# Fitting a minibinder to a plant histone deacetylase domain

An exposed strand edge asks a binder for precisely placed backbone hydrogen bonds, while the helices beside it ask for side chains that fit a mixture of greasy and polar groups. This site on a histone deacetylase domain-containing protein from Mesangiospermae posed both problems.

Target sequence: MRHILDEHGKIAYALVRPPGHHAQPGRADGYCFLNNGGLAAKLALDSGRTKVAVVDIDVHYGNGTAEGFYHTDSVLTISLHMKHGSWGPSHPQTGLVDEIGKGEDIGYNLNIPLPNGSGNAAYEYAMNELVVPAVEKFLPELMVFVVGQDSSAFDPNGRQCLTMDGYRKIGQIMRGMADRHCNGRILIVQEGGYHITYSAYCLHATLAGVLNLQAPLLDDPMAFYPDDEKHAMEAVDIMKKCFKESFPFLKDICHI

Starting minibinder, 64 residues: SDRFRMIVGGLSLEMTAEEFYEAFREFIRDDMPEAVARDQENSGETEFEAAVRSVIQTVRRRRQ

Folding the sequences together gives this model.
């Protein structure tokens, strides 16, 4: 992992599945590949990296990654997930904005539960207002971008409304952070996504954003109906307030 | 450099943004409906695995 990204290239996309998880067709989200981003972060640390940021936009809460790194300041874990149905029985471990541990266990874990129906504007706002500032304070050596197309508007299993342009914009933001902090080093790790056709378009758009392509290759093949994202914007504003109170290393971000 | 690495199971290929662009454009234009049908018949491989393999194989083909 480290040698590939350090010596041979800076950008990689990986679709990696453990053996046996392909035995049944259907949804592979939740916990079949729960730790792919976490495994990537662990391998990077084992290879001599000292700081890794993991940003997970799969529609389901990435609790396995958060739990694996809660005692360390070497990995910043950030999850943007749907609020309803994402609260799982693992409370109080992770998933809530104010679940941070106590004392020396106050970790580098940011949970960003967005209301169901959140789309392109809400995700961009959350990325710019919460994720980018947190990564900027953390100063990682590697960005790990965990992506699932189950956050797309037409995915049968998710309740979020990202479209191609939303995925492209998030990809651009992720690349920008990698360029500024990581010498352009970013690993994209595939998670869920079950709308066959639209997931392929969203995968392409994500990579187009990360690769800084000038424009989308094709028009979005699906009808786009902007939703009112006011509730999601308000939720992000509330989370900024909670982060000021709950994460000492982020307190300066809340004053901005 | 515009190079990046694509990894799917046991396949790995480094490619340029231009190579990715042209291979993906072919996939979207020419192969998507048939790729979906093949994936369902082959079972055990997701539609995403098939898409990424198709991009890798197209880049290899265009280099020949």
């Amino acid at each position: 992992m480290r040698h590939i990204l350090d010596e041979h290239g800076k950008i990689a996309y990986a679709l990696v599945r453990p053996p046996g998880h392909h035995a049944q067709p259907g949804r592979a989200d939740g916990y079949c590949f729960l730790n792919n981003g976490g495994l990537a972060a662990k391998l990077a640390l084992d290879s001599g990296r000292t700081k890794v940021a993991v940003v997970d936009i799969d529609v389901h809460y990435g609790n396995g990654t958060a739990e694996g790194f809660y005692h360390t300041d070497s990995v910043l874990t950030i999850s943007l997930h749907m609020k309803h149905g994402s609260w799982g029985p693992s409370h109080p471990q992770t998933g809530l904005v104010d679940e941070i541990g106590k004392g020396e266990d106050i970790g580098y874990n940011l949970n960003i539960p967005l209301p169901n129906g959140s789309g392109n504007a809400a995700y961009e706002y959350a990325m710019n207002e919460l994720v980018v500032p947190a990564v900027e304070k953390f100063l990682p050596e590697l960005m790990v971008f965990v992506v699932g197309q189950d956050s797309s508007a037409f995915d049968p299993n998710g309740r979020q409304c990202l479209t191609m342009d939303g995925y492209r914009k998030i990809g651009q933001i992720m690349r920008g952070m990698a360029d500024r902090h990581c010498n352009g080093r970013i690993l994209i790790v595939q998670e869920g996504g079950y709308h066959i056709t639209y997931s392929a378009y969203c995968l392409h758009a994500t990579l187009a954003g990360v690769l800084n392509l000038q424009a989308p290759l094709l028009d979005d093949p699906m009808a786009f109906y902007p939703d009112d994202e006011k509730h999601a914007m308000e939720a992000v504003d509330i989370m900024k307030k909670c982060f000021k109170e709950s994460f000492p290393f982020l307190k300066d971000i809340c004053h901005i | 450099s515009d190079r990046f690495r694509m990894i799917v199971g046991g396949l790995s290929l480094e490619m340029t943004a231009e190579e990715f662009y042209e291979a993906f454009r072919e996939f979207i234009r020419d192969d998507m409906p048939e790729a979906v049908a093949r994936d369902q018949e082959n079972s055990g491989e997701t539609e995403f695995e098939a898409a990424v393999r198709s991009v890798i194989q197209t880049v290899r083909r265009r280099r020949q």

The binder's first strand paired with the target strand running from I11 to L15. Its two helices lay against the target surface around I196, A200 and H204. All structures and binding outcomes described here were computed, not measured. Each mutant was compared with its parent, the best design up to that point.

## 1. F4I

Binder F4, in the first strand, rested against target I11 and L211. The isoleucine mutant ranked higher and became the parent. Binder I4 kept both contacts and also reached target L207, while binder M6 and A17 gained contacts with target L207 and L211, respectively. A compact, branched side chain probably let this region settle more closely onto the aliphatic patch.

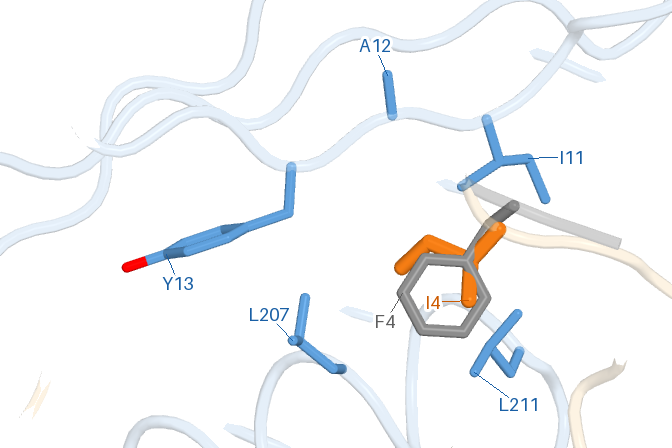
F4I beside target I11, L207 and L211, with the old side chain in gray, the new one in orange and target residues in blue. These views use one predicted model apiece and draw its polar contacts as dashes; the description keeps to bonds found in a majority of the models.

## 2. I28K and E49P

Binder I28 touched target Y201 and L218, while binder E49 touched target L15 and formed a salt bridge with target R17. Together, the substitutions reduced predicted binding. K28 found no stable partner, and P49 kept only the L15 contact. Lost hydrophobic contact, the missing salt bridge or proline's strain on the second helix could each have contributed.

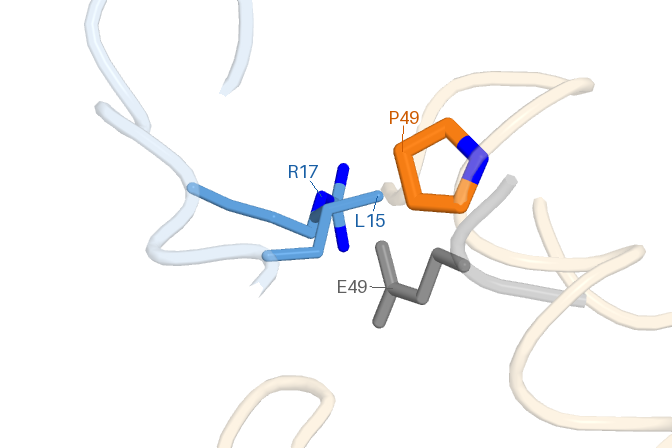
E49P with target L15 and R17.

## 3. M6Y

In the binder's first strand, M6 lay against target Y13 and L207. With tyrosine there, the design was predicted to bind worse. The ring reached the same partners, but binder R5, I28 and M32 lost contacts with target A12, L218 and Y201, respectively. A rigid ring may have displaced the binder where flexible methionine could adapt.

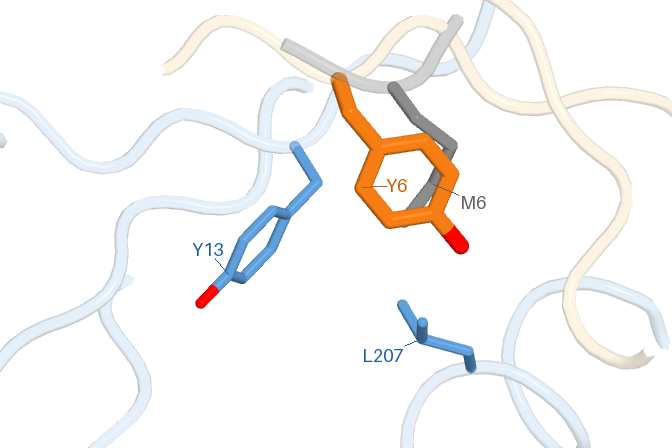
M6Y next to target Y13 and L207.

## 4. M32Y

Binder M32, on the first helix, contacted target T197 and Y201. Tyrosine left predicted binding essentially unchanged and was not kept. It hydrogen-bonded to the backbone of target I196 and T197 and touched A200, but no longer met Y201. The new interactions seemed to offset the loss without exceeding it.

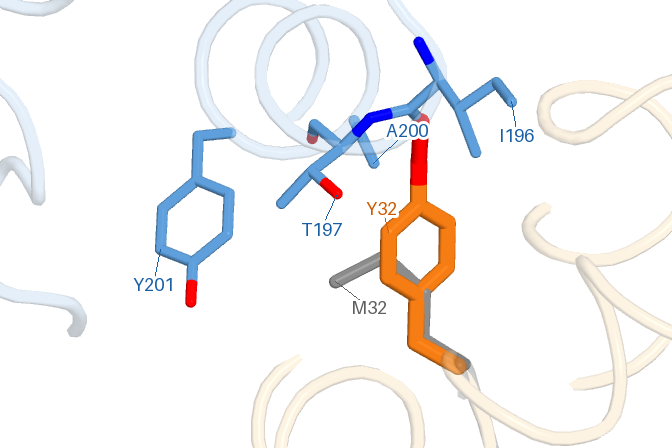
M32Y among target I196, T197, A200 and Y201.

## 5. I4H

The parent's I4 sat among target I11, L207 and L211. The histidine mutant ranked far lower. Its placement on the target was too uncertain for contacts to be described. A polar imidazole was probably a poor match for aliphatic neighbors, whose side chains could not replace its hydrogen bonds to water.

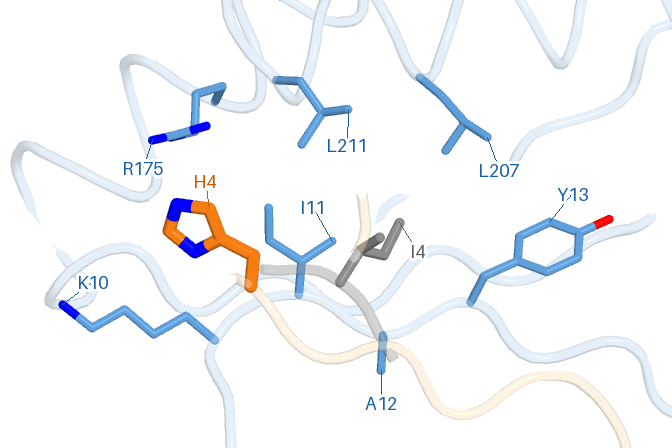
I4H with nearby target residues, including I11, L207 and L211.

## 6. E14F

Binder E14, in the second strand, only grazed target H8 and G9. Phenylalanine was inferior by the score. The ring made fuller contact with both residues, so the contacts did not explain the result. One possibility was that a largely exposed position suited a charged side chain better.

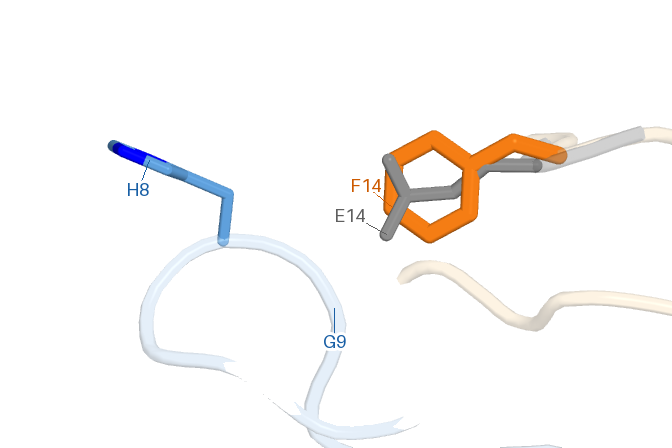
E14F near target H8 and G9.

## 7. I7F and F24N

Binder I7 touched target I4 and A14 and made backbone hydrogen bonds with target Y13 and L15. Binder F24 leaned on target L203 and H204. The double mutant ranked lower.

F7 preserved the strand pairing, with its ring against target H3, A12 and A14. N24 hydrogen-bonded to target H204 but lost L203. Either extra bulk on the strand or reduced hydrophobic coverage by the helix could have been responsible.

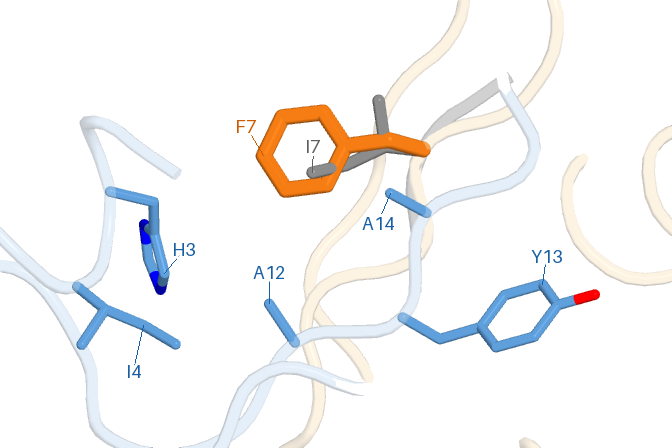
I7F with target H3, I4, A12, Y13 and A14.

## 8. F24E

Here binder F24, the neighbor of target L203 and H204, was replaced alone. The glutamate mutant ranked about level with the parent, which was retained. E24 gave up L203 but stayed against H204 and formed a hydrogen bond with it. That polar interaction plausibly compensated for the missing ring.

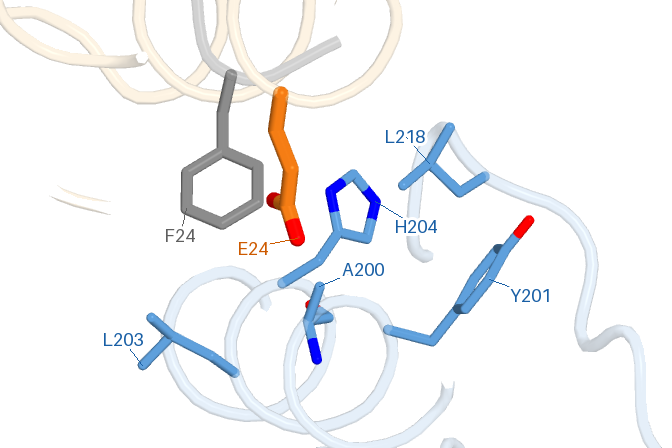
F24E facing target A200, L203 and H204.

## 9. D2I

Near the binder's N-terminus, D2 formed a salt bridge with target R175. Predicted binding was about the same with isoleucine, so D2 stayed. The new side chain touched target L211 instead. Exposed salt bridges often contribute little because water competes for both charges, and a modest hydrophobic contact may have been an even trade.

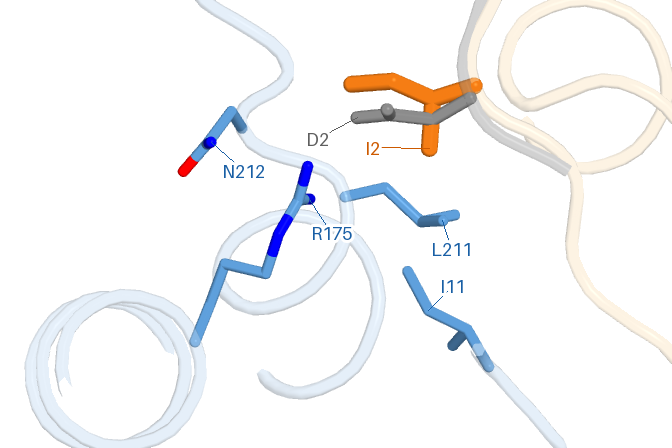
D2I near target R175 and L211.

## 10. I28R

Binder I28 lay against target Y201 and L218. Arginine was neither superior nor inferior by the score and was not adopted. It made no lasting target contact, which suggested that the isoleucine's contacts were dispensable. This also cast suspicion on E49P in mutant 2, although arginine is not lysine and the proline was never tested alone.

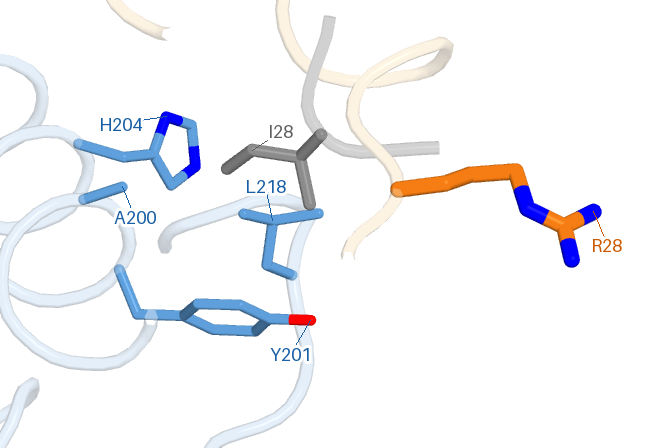
I28R with target Y201, H204 and L218.

## 11. Y21W

In the parent, binder Y21 contacted target H204 and L217. Tryptophan made no appreciable difference to the ranking, and tyrosine remained. The larger ring kept L217 and exchanged H204 for target L213. Extra aromatic surface apparently redistributed the contacts without improving the fit.

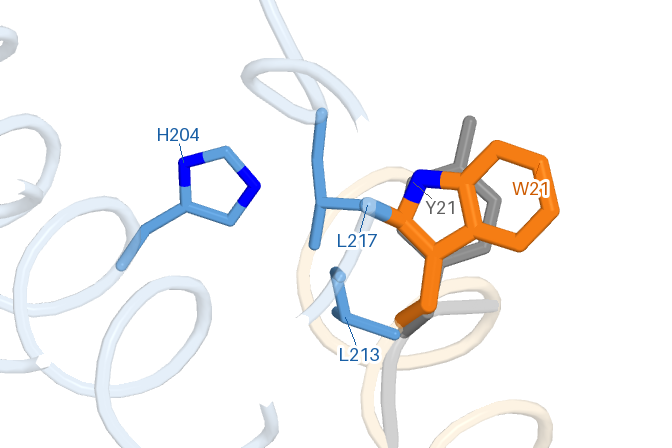
Y21W beside target H204, L213 and L217.

## 12. Q40F

Binder Q40, on the first helix, had no consistent contact with the target in this parent. Phenylalanine reduced predicted binding. It found no partner either, and binder E49 lost its contact with target R17. That same loss had been harmless in mutant 9, so the contacts left this result unexplained.

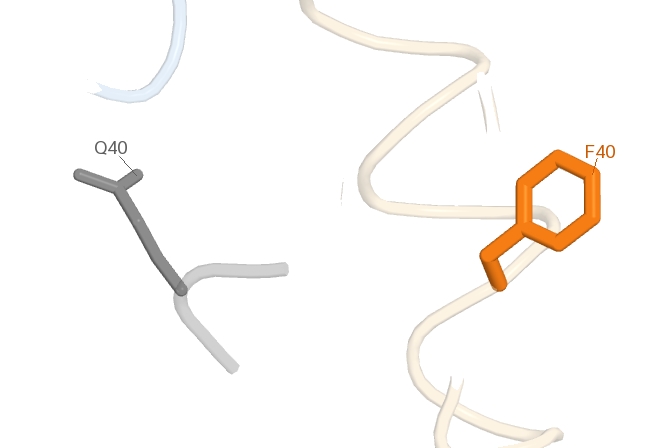
Q40F, with the old binder laid onto the new pose and no target residue close enough to draw.

## 13. D2Q

This substitution removed the charge of binder D2, the salt-bridge partner of target R175. The mutant ranked about the same and was set aside. Glutamine still reached R175, now through a hydrogen bond. Together with D2I, this suggested that the position did not need a negative charge.

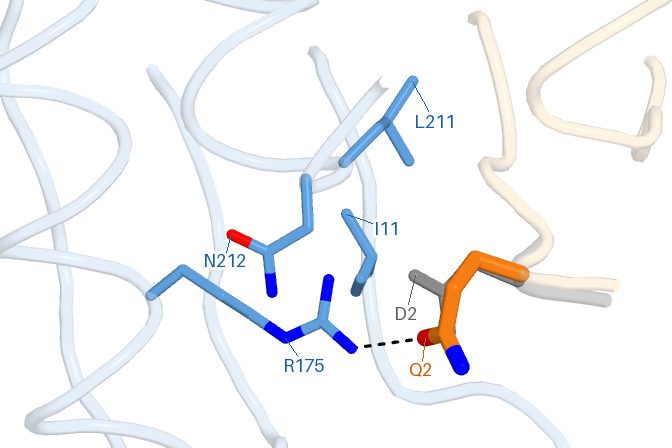
D2Q with target R175 and nearby I11, L211 and N212.

## 14. F48N

From the binder's second helix, F48 touched target L15, Q190, S199 and L203. The asparagine mutant was predicted to bind better and became the parent. N48 retained S199 and L203 and hydrogen-bonded to target Q149, while binder E47 gained contact with target A200. The ring may have been too bulky for this partly polar spot, so smaller size could have mattered as much as the hydrogen bond.

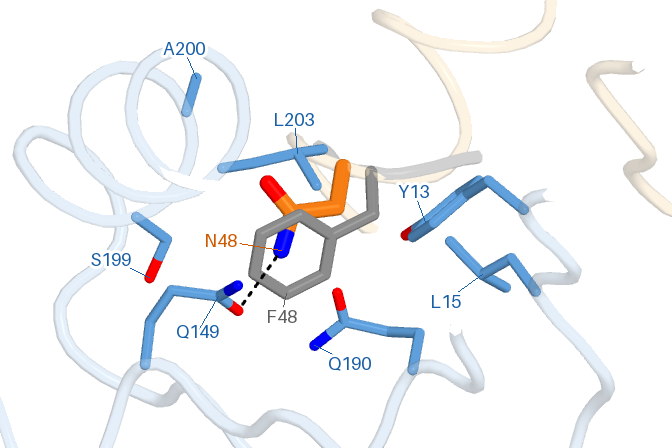
F48N among target L15, Q149, Q190, S199 and L203.

## 15. F24T

In the new parent, binder F24 spanned target A200, L203 and H204. Threonine ranked lower. It touched only H204 and lacked the hydrogen bond that glutamate had made, so the ring's loss probably went uncompensated. Asparagine had made such a bond in a lower-ranking mutant, but I7F obscured its effect there.

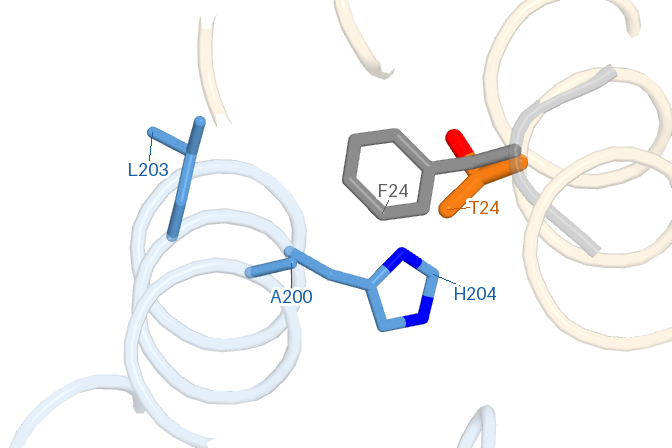
F24T opposite target A200, L203 and H204.

## 16. Y21D

Binder Y21 now touched target L213 and hydrogen-bonded to the backbone of target P216. Aspartate improved predicted binding and was carried forward.

D21 stayed against L213 and formed a hydrogen bond with target H204. Binder F20 and R25 also gained contact with H204, and R25 took over the bond to the P216 backbone. The short carboxylate probably suited the histidine while leaving its neighbors room that neither tyrosine nor tryptophan had allowed.

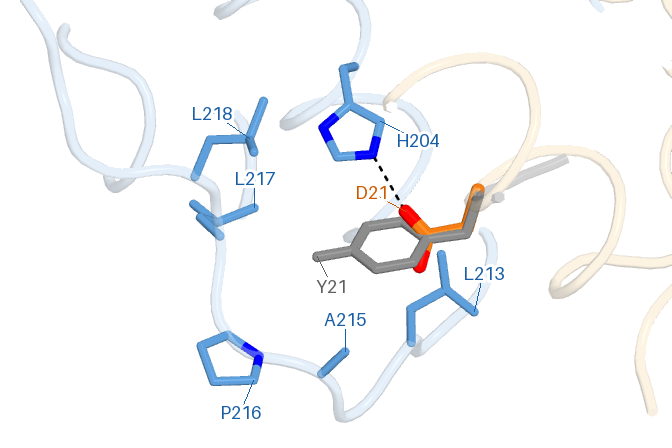
Y21D with target H204, L213 and P216.

## 17. V52L

Binder V52, on the second helix, rested against target Y13. The leucine mutant was inferior by the score. L52 additionally reached target L15 and L203, and binder G9 gained a backbone hydrogen bond with L15. However, binder V8 lost target L15 and binder A17 lost target L213. The longer side chain may have gained its contacts by pushing other parts out of place.

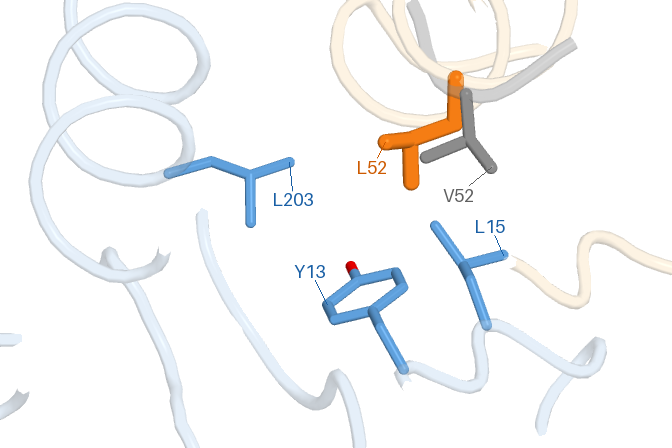
V52L against target Y13, L15 and L203.

## 18. D39I and N48V

Binder D39 only brushed target I196, while binder N48 hydrogen-bonded to target Q149 and touched S199 and L203. The double mutant ranked higher, and both substitutions were kept.

I39 settled against target I196, a natural pairing of aliphatic side chains. V48 gave up the hydrogen bond but contacted target L15, Q190, S199 and L203, covering phenylalanine's former partners with less bulk. Either change could have helped, and neither was tested alone.

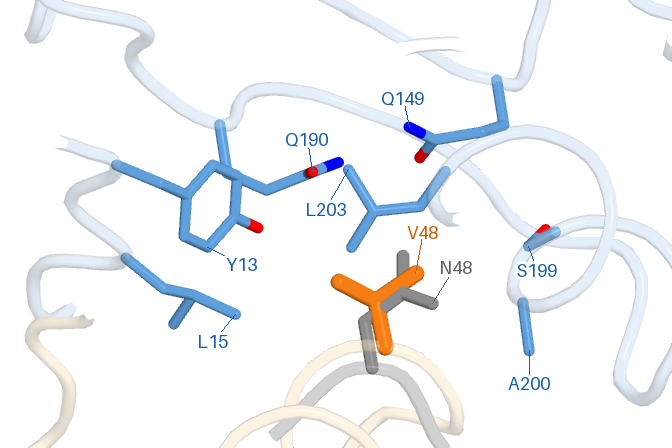
N48V among target L15, Q149, Q190, S199 and L203.

## The final design and what the predictions favor

Mutant 18 was the best design overall and ranked far higher than the start. It differed from the starting sequence by F4I, Y21D, D39I and F48V, and its interface was predicted with confidence.

Final sequence: SDRIRMIVGGLSLEMTAEEFDEAFREFIRDDMPEAVARIQENSGETEVEAAVRSVIQTVRRRRQ

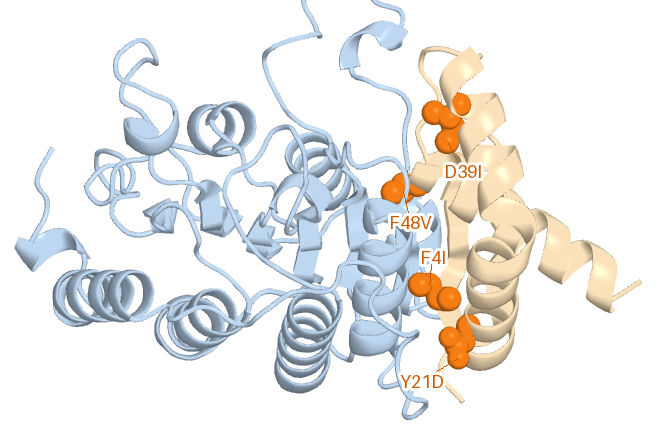
The whole final complex, with the target in pale blue, the binder in pale orange and side chains that differ from the start as orange spheres.

The predictions favored a binder that paired the backbone of positions 5 and 7 with target I11, Y13 and L15. Beside that pairing, they preferred a branched aliphatic residue at binder position 4, against target I11, L207 and L211, and flexible methionine over tyrosine at position 6.

Around target H204, the favored arrangement was a short hydrogen-bonding residue at binder position 21, accompanied by binder F20 and R25. Position 24 accepted either phenylalanine or a glutamate that could bond to the histidine. Binder position 48 did better with something smaller than phenylalanine, and the best combination placed valine there along with isoleucine at 39, against target I196. Binder positions 2, 28 and 32 tolerated the single substitutions tried.

The predictions argued most strongly against histidine at binder position 4. They also disfavored the aromatic replacements at 6, 14 and 40, threonine at 24, leucine at 52 and, less certainly, proline at 49. Added bulk and added contacts were unreliable guides here: the favored side chains matched their local chemistry and appeared to leave their neighbors room to reach the target.